User: What surface of its target does this minibinder cover? The target is a uracil-DNA glycosylase-like domain-containing protein from Leptotrichiaceae.

Target: MWKELEYRIRTLSVYRNYKSNEEIMLGQGNRNSKIMLILPDIEKEALENGNILDSNNGKVIQNIFKYLGLDIDNMYITSLYKLDKNFIRYDVNTIEELLDVLITEIMYVNPKYIVTIGEEVFNILISDALGKDNKKMNVNINKCVGNIYEYFEKVLIPIYDIPYISKAKKEEKIKIVDVLKLIKEKNK

Starting binder: MTIEEFLDAFRRRDFEAVEEFAAQNGFSEKTRQQFRYIVRAARKQNTEEGIEFLASRLEQLLRSQ

A model of the two together, with the target as the first chain:
């Protein structure tokens, strides 16, 4: 089933128009994890190094989870776009195809906690959970970070996009730490 | 319809029958959303291993009702 999903991802129309399907990066880590992390896309450095967190943004993520005492090596880590978003050509079906892949990844991993990075990933999942069109949702991630949501009985936790975190106020950084601490308290 | 008949319909990919059964059996809206979610994943499955995996998820949901 995982090999079939990988083939399906590599043949999506969103990736087919590029010369190199080897430039996409599939989800990595513990396929039986209670914790799933969903990045917005793949940075060029991560792709070149073959490690989804081996990039400037990936280092920030690793530092946050290390600070919290959460073992990021035991998580399943994936992205909405399996490539650098700047190389993506959109068509009318792109978001639906990307969501179908995420749904399948979530079903296979069966996590308890889903942590999303950035507004687009969160908007797609929360809109789906509410039965709403993501194009009609007025999601403002600044009003959502610090809160807990539900995605089909799973705990959905949005955090800011990583470049924003470097500029975030102390209060905003505390919101991230406090909400992610809930994972550590229940995993013990 | 029994749980076994329902799961057999799911394994045959008779998703209309599965959704109709869920609608007729007085399940909560939350439970019906979980049925639709599992069916959405199943519609994209191309392997019997994948269908059987999702059937086990569906059975777990049904027996928890």
């Amino acid at each position: 089933m995982w090999k079939e999903l990988e083939y399906r991802i590599r043949t999506l129309s969103v990736y087919r128009n590029y010369k190199s399907n080897e430039e996409i990066m599939l989800g990595q880590g513990n396929r039986n994890s209670k914790i799933m992390l969903i990045l917005p896309d793949i940075e060029k450095e991560a792709l070149e190094n073959g490690n989804i967190l081996d990039s400037n943004n990936g280092k920030v993520i690793q530092n946050i989870f290390k600070y919290l005492g959460l073992d990021i090596d035991n998580m399943y880590i994936t992205s909405l776009y399996k490539l650098d978003k700047n190389f993506i050509r959109y068509d009318v079906n792109t978001i639906e195809e990307l969501l179908d892949v995420l749904i399948t990844e979530i079903m296979y991993v069966n996590p308890k906690y889903i942590v999303t990075i950035g507004e687009e990933v969160f908007n797609i999942l929360i809109s789906d959970a509410l039965g709403k069109d993501n194009k009609k949702m007025n999601v403002n991630i600044n009003k959502c970070v610090g809160n807990i949501y539900e995605y089909f009985e799973k705990v959905l936790i949005p955090i800011y996009d990583i470049p924003y975190i470097s500029k975030a106020k102390k209060e905003e950084k505390i919101k991230i730490v406090d909400v992610l601490k809930l994972i550590k308290e229940k995993n013990k | 319809m029994t749980i076994e008949e329902f799961l057999d319909a799911f394994r045959r990919r008779d998703f209309e029958a599965v959704e109709e059964f869920a609608a007729q059996n007085g399940f909560s809206e939350k439970t019906r959303q979980q049925f639709r979610y599992i069916v959405r994943a199943a519609r994209k499955q191309n392997t019997e291993e994948g269908i059987e995996f999702l059937a086990s998820r569906l059975e777990q949901l049904l027996r928890s009702q």

Model: It covers a largely hydrophobic patch formed by the target's Ile103, Met107, Tyr108 and Phe152, with Met1 at one end. Around it lie the target's acidic Glu4, Asp100, Asp128 and Glu153, and the basic Arg8. The binder meets this surface with its third and fourth helices and the loop between them. Every structure and outcome here is computed, not measured.

User: What happens if the binder gets A41M/F53M/R57L?

Model: This mutant is less likely to bind, by the model, which finds no reliable placement for it. In the starting design, Ala41 in helix 3 grazes the target's Ile103 and Met107, while Phe53 and Arg57 in helix 4 rest on the target's Met1, Tyr108 and Asn110. No one substitution can be blamed.

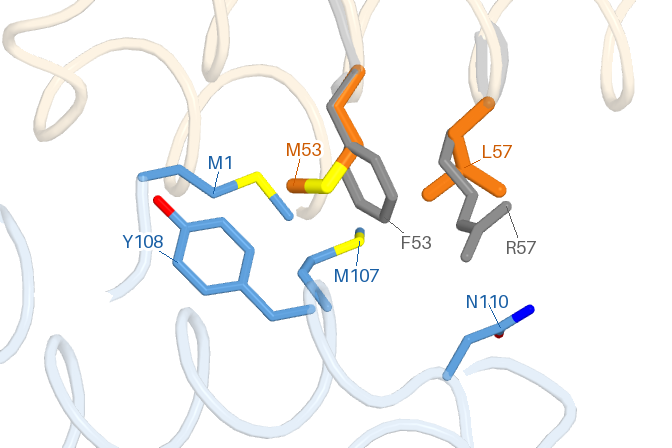
R57L and F53M overlaid on the starting pose near target Met1, Met107, Tyr108 and Asn110, with old side chains gray, new ones orange and target residues blue. Here and below, any dashes link polar atoms that lie close in one sampled model; the text counts only contacts that most of the models share.

User: And Q34D/Y37K/R40K, all in helix 3?

Model: Predicted binding is reduced, again without a dependable pose. Originally Gln34 touches the target's Glu153, Tyr37 covers its hydrophobic patch, and Arg40 forms a salt bridge with its Asp128. What replaces those contacts is unknown.

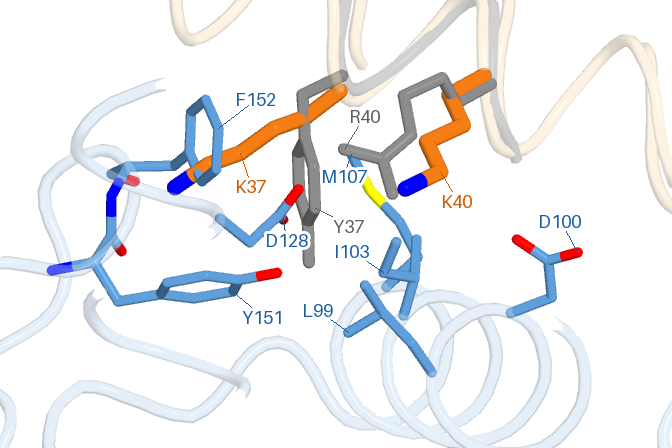
Y37K and R40K overlaid on the starting pose, near target Asp100, Ile103, Asp128 and Phe152.

User: What about Y37L alone?

Model: That is a large predicted gain, and it becomes the working design. Like the tyrosine, Leu37 lies against the target's Ile103, Met107, Tyr151 and Phe152. Ala41 now settles on the target's Met107, and Arg57 hydrogen-bonds to the backbone of its Tyr108. The smaller side chain may let the helices seat more closely.

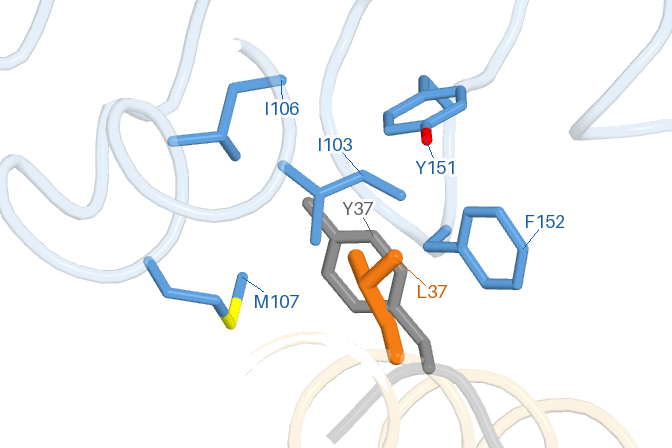
Y37L with target Ile103, Met107, Tyr151 and Phe152.

User: How does L37I/K44R/Q45S compare with that?

Model: It is expected to be a weaker binder. Ile37 lacks leucine's contact with the target's Met107, and Ser45, in the loop, loses glutamine's hydrogen bond to its Tyr108. Arg44, in helix 3, keeps lysine's salt bridge to the target's Asp100. Either lost contact could matter.

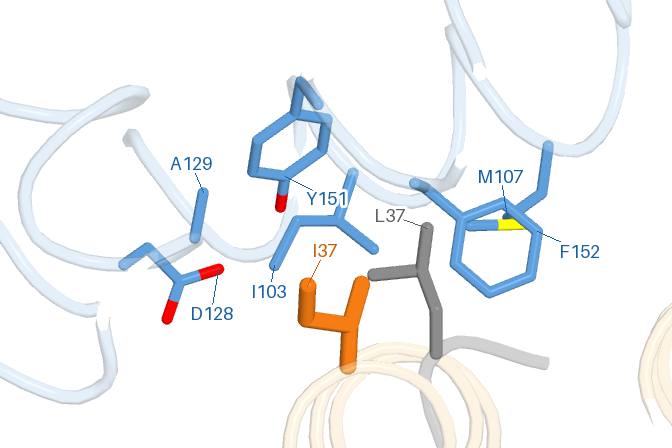
L37I with target Ile103, Met107, Tyr151 and Phe152.

User: What does K44R/F53Y/R57K do?

Model: It brings a large predicted loss. Arg44 adds a salt bridge to the target's Glu96, and Tyr53 a hydrogen bond to the backbone of its Tyr108. But Lys57 loses arginine's hydrogen bonds to the target backbone at Met107 and Tyr108. Arginine's branched, multi-donor tip may be hard to replace, though this mutant doesn't isolate it.

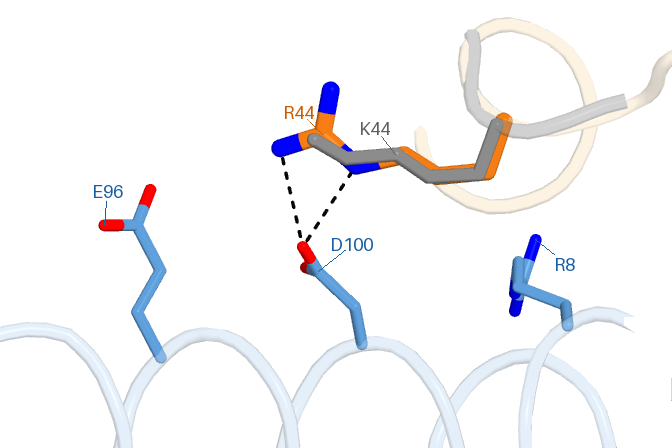
K44R with target Arg8, Glu96 and Asp100.

User: And F53L by itself?

Model: Predicted binding is sharply reduced. Leu53 touches the target's Met1 and Tyr108 just as phenylalanine does, while Ala41 loses its contact with the target's Met107. The contacts hardly explain so large a drop.

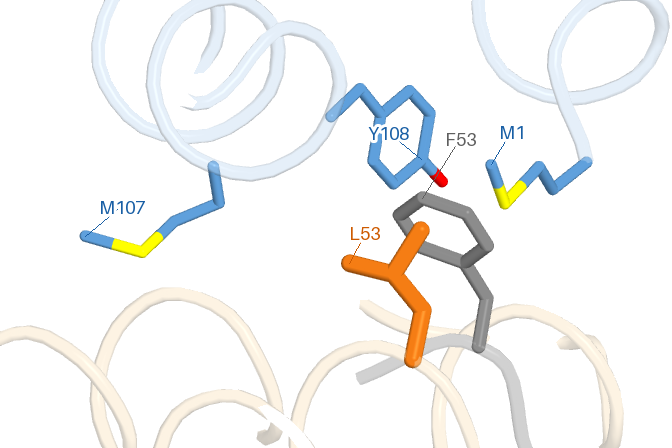
F53L with target Met1, Met107 and Tyr108.

User: What about R40E?

Model: The mutant is much less likely to bind, by the model, and has no trustworthy pose. Arg40 pairs with the target's Asp128, so a glutamate probably turns attraction into repulsion along this acidic edge.

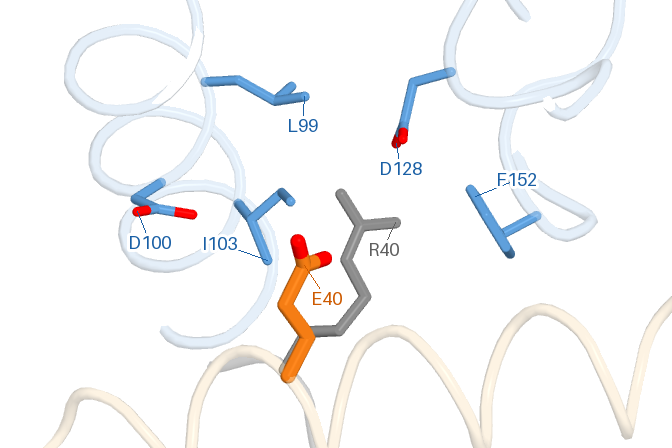
R40E overlaid on the working design's pose, near target Asp100, Ile103 and Asp128.

User: How does A41L fare?

Model: It is expected to be a much weaker binder. Leu41 reaches the target's Ile103 and Thr104 as well as Met107, which alanine already touches. However, Lys44 loses its backbone hydrogen bond to the target's Arg8, and Leu54 leaves its Met107. Leucine may be bulky enough to displace its neighbors.

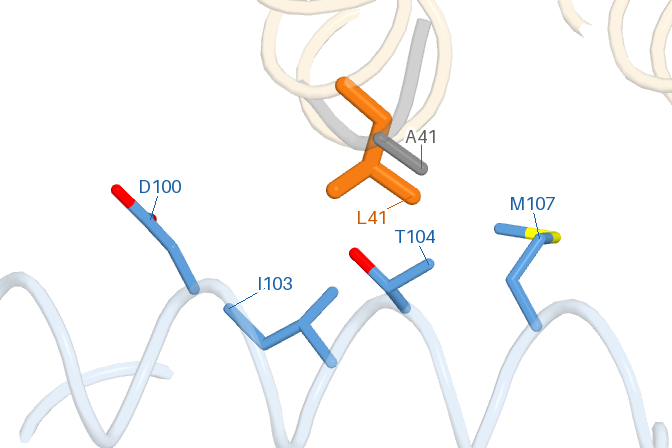
A41L with target Asp100, Ile103, Thr104 and Met107.

User: And A41V?

Model: Predicted binding is improved, so valine joins Leu37 in the working design. Val41 also extends alanine's reach to the target's Ile103 and Thr104, but the contacts that leucine disturbs survive, and Arg40 gains contact with the target's Ile103. Valine seems to fill the space without crowding it.

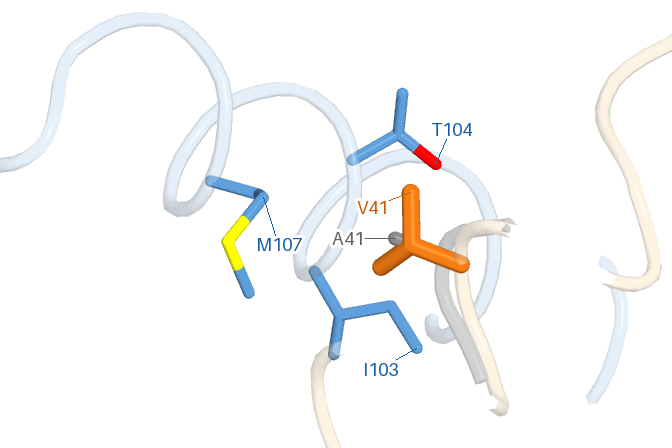
A41V with target Ile103, Thr104 and Met107.

User: What does Q60E do, further along helix 4?

Model: Predicted binding is essentially unchanged, and the substitution is not kept. Gln60 has no consistent partner here and Glu60 only brushes the target's Asn110, so the charge probably has little to act on.

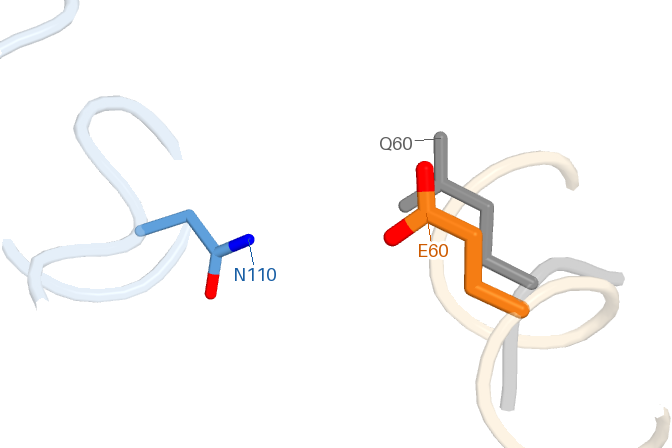
Q60E with target Asn110.

User: What about L37K/R40K/R57L?

Model: The result is a large predicted loss. Lys37 gives up the target's Met107 and bridges to its Asp128, while Lys40 pairs with its Glu96 and Asp100 instead of Asp128. Leu57 cannot make arginine's hydrogen bonds to the target backbone. The new salt bridges apparently fail to offset what is lost.

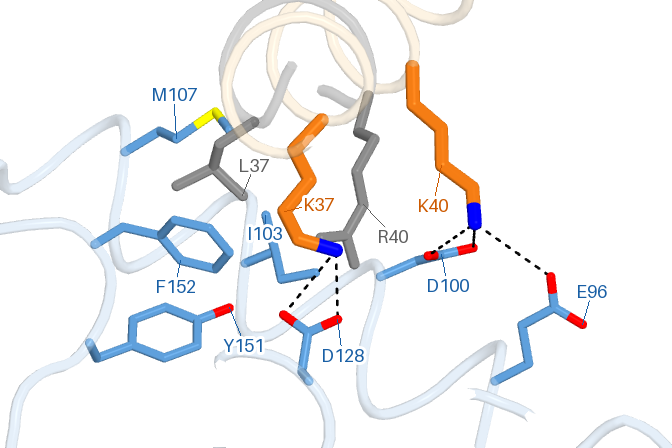
L37K and R40K with target Glu96, Asp100, Ile103 and Asp128.

User: And V41Y?

Model: By the model, this mutant is far less likely to bind. Tyr41 meets the same target residues as valine, but Leu37 and Arg40 come off the target's Ile103, and Ile38 off its Met107. The ring plausibly props helix 3 away from the patch.

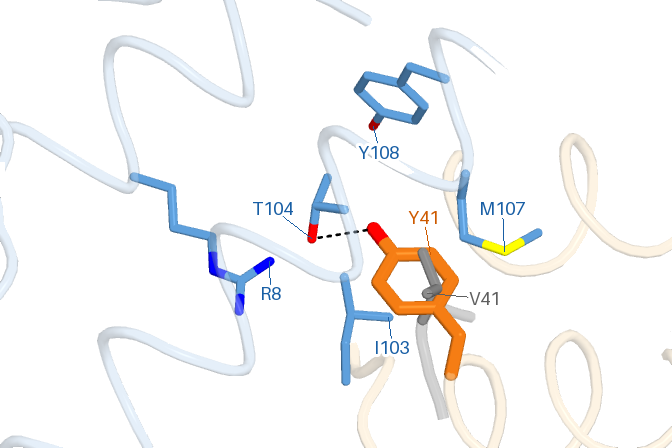
V41Y with target Ile103, Thr104, Met107 and Tyr108.

User: What happens with R57L alone?

Model: Predicted binding is reduced. Leu57 still touches the target's Met107, but loses Asn110 and the hydrogen bonds to the backbone of Met107 and Tyr108. The binder's Ile38 and Leu54 also slip off Met107, suggesting that arginine anchors the surrounding packing.

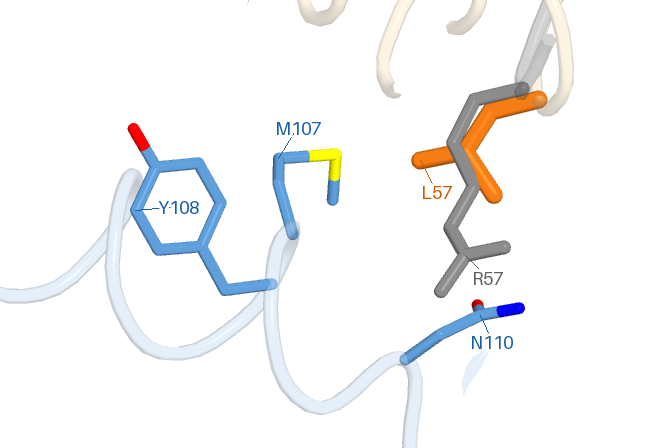
R57L with target Met107, Tyr108 and Asn110.

User: How about F53K?

Model: It is a large predicted loss. Lys53 stays against the target's Met1 and Tyr108, presumably through its hydrocarbon stem. Elsewhere, Ile38 loses the target's Met107 and Arg40 its Ile103, so the cost may lie in looser packing along helix 3.

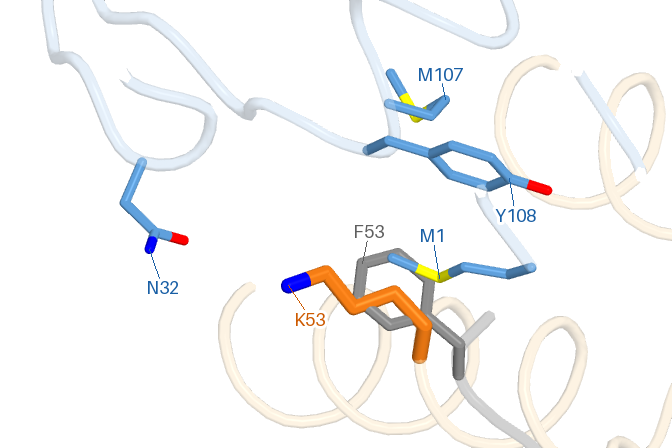
F53K with target Met1, Met107 and Tyr108.

User: And Q34D?

Model: This is expected to be a far weaker binder. Gln34 rests on the target's Glu153, whereas Asp34 touches Phe152 and brings a negative charge close to that glutamate, which probably repels it. Arg57 also loses its hydrogen bond to the target's Tyr108 backbone.

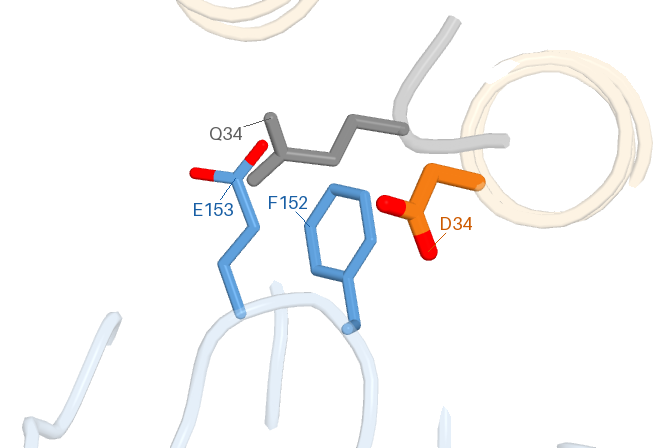
Q34D with target Phe152 and Glu153.

User: What does Q34D/L37K/F53K do?

Model: It gives a predicted gain and becomes the working design, although Q34D and F53K each fare badly alone. Lys37 trades the target's Ile103 and Met107 for a salt bridge to Asp128 and a hydrogen bond to that residue's backbone. Arg40 pairs with the target's Asp100 instead. Asp34 rests on the target's Phe152 without crowding Glu153, and Lys53 keeps its Met1 and Tyr108. A small shift of helix 3 may accommodate the new charges, but no substitution earns the credit alone.

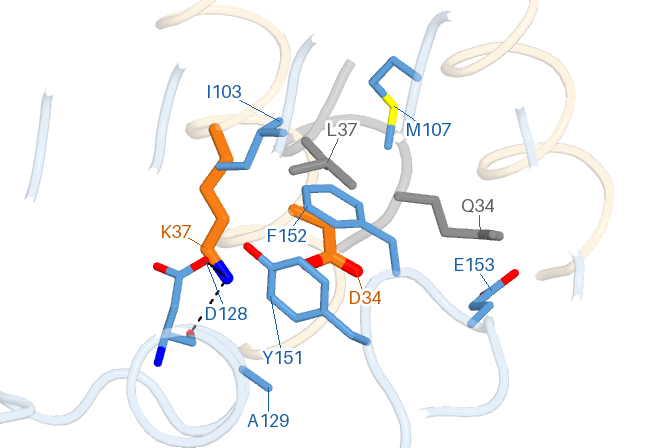
L37K and Q34D with target Asp128, Phe152 and Glu153.

User: What about V41I/E49M/R57L?

Model: Predicted binding is greatly reduced. Val41 now sits on the target's Asp100 and Ile103, whereas Ile41 lies on Ile103, Thr104 and Met107. Met49, in helix 4, only skims the target's Met1, which glutamate rests against. Leu57 forfeits arginine's hydrogen bonds, Lys37 loses its bond to the target's Asp128 backbone, and Asp34 nears its Glu153. R57L probably contributes, given its earlier result alone.

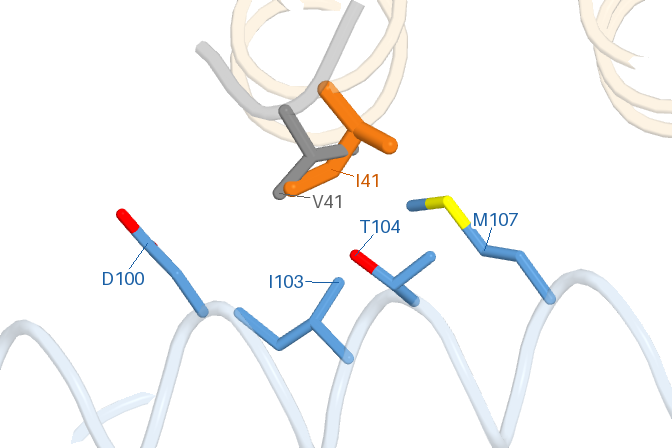
V41I with target Asp100, Ile103, Thr104 and Met107.

User: And D34S/V41D/R57N?

Model: The model makes it much less likely to bind and cannot place it with confidence. Ser34 replaces the residue on the target's Phe152, Asp41 would put an acid beside its Asp100 and Ile103, and Asn57 is probably too short for arginine's hydrogen bonds. These are inferences from the previous pose.

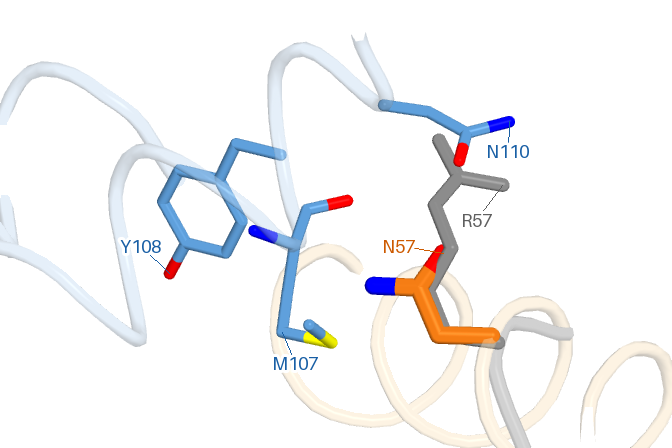
R57N overlaid on the working design's pose, near target Met107, Tyr108 and Asn110.

User: Which design comes out best?

Model: The one carrying Q34D/Y37K/A41V/F53K, with position 37 passing through leucine on the way. It is expected to be a much stronger binder than the starting design, and its interface is predicted with confidence.

Final binder: MTIEEFLDAFRRRDFEAVEEFAAQNGFSEKTRQDFRKIVRVARKQNTEEGIEKLASRLEQLLRSQ

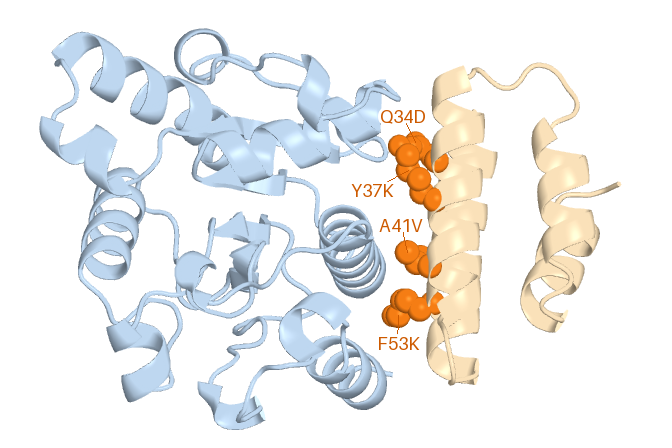
The final complex, with the target pale blue, the binder pale orange and side chains that differ from the start as orange spheres.

User: So what does this target want from a binder?

Model: The predictions favor compact hydrophobic packing in the middle and positive charges along the acidic edge. Binder Val41, Ile38 and Leu54 cover the target's Ile103 and Met107. At position 41, valine does better than alanine, while the larger leucine and tyrosine do much worse.

Binder Arg40 and Lys44 pair with the target's Asp100, and an acid at 40 is strongly disfavored. Arg57 is worth keeping for its hydrogen bonds to the target backbone at Met107 and Tyr108. In the loop, Gln45 and Asn46 hydrogen-bond to the target's Tyr108 and Glu4, though neither is tested alone.

Positions 34, 37 and 53 depend on one another. The predictions favor either leucine at 37 on the hydrophobic patch, with Gln34 and Phe53, or, better still, lysine at 37 reaching the target's Asp128, with Asp34 and Lys53. They disfavor adding either of those last two alone, placing an acid close to the target's Glu153, or gaining contacts at one position by dislodging its neighbors.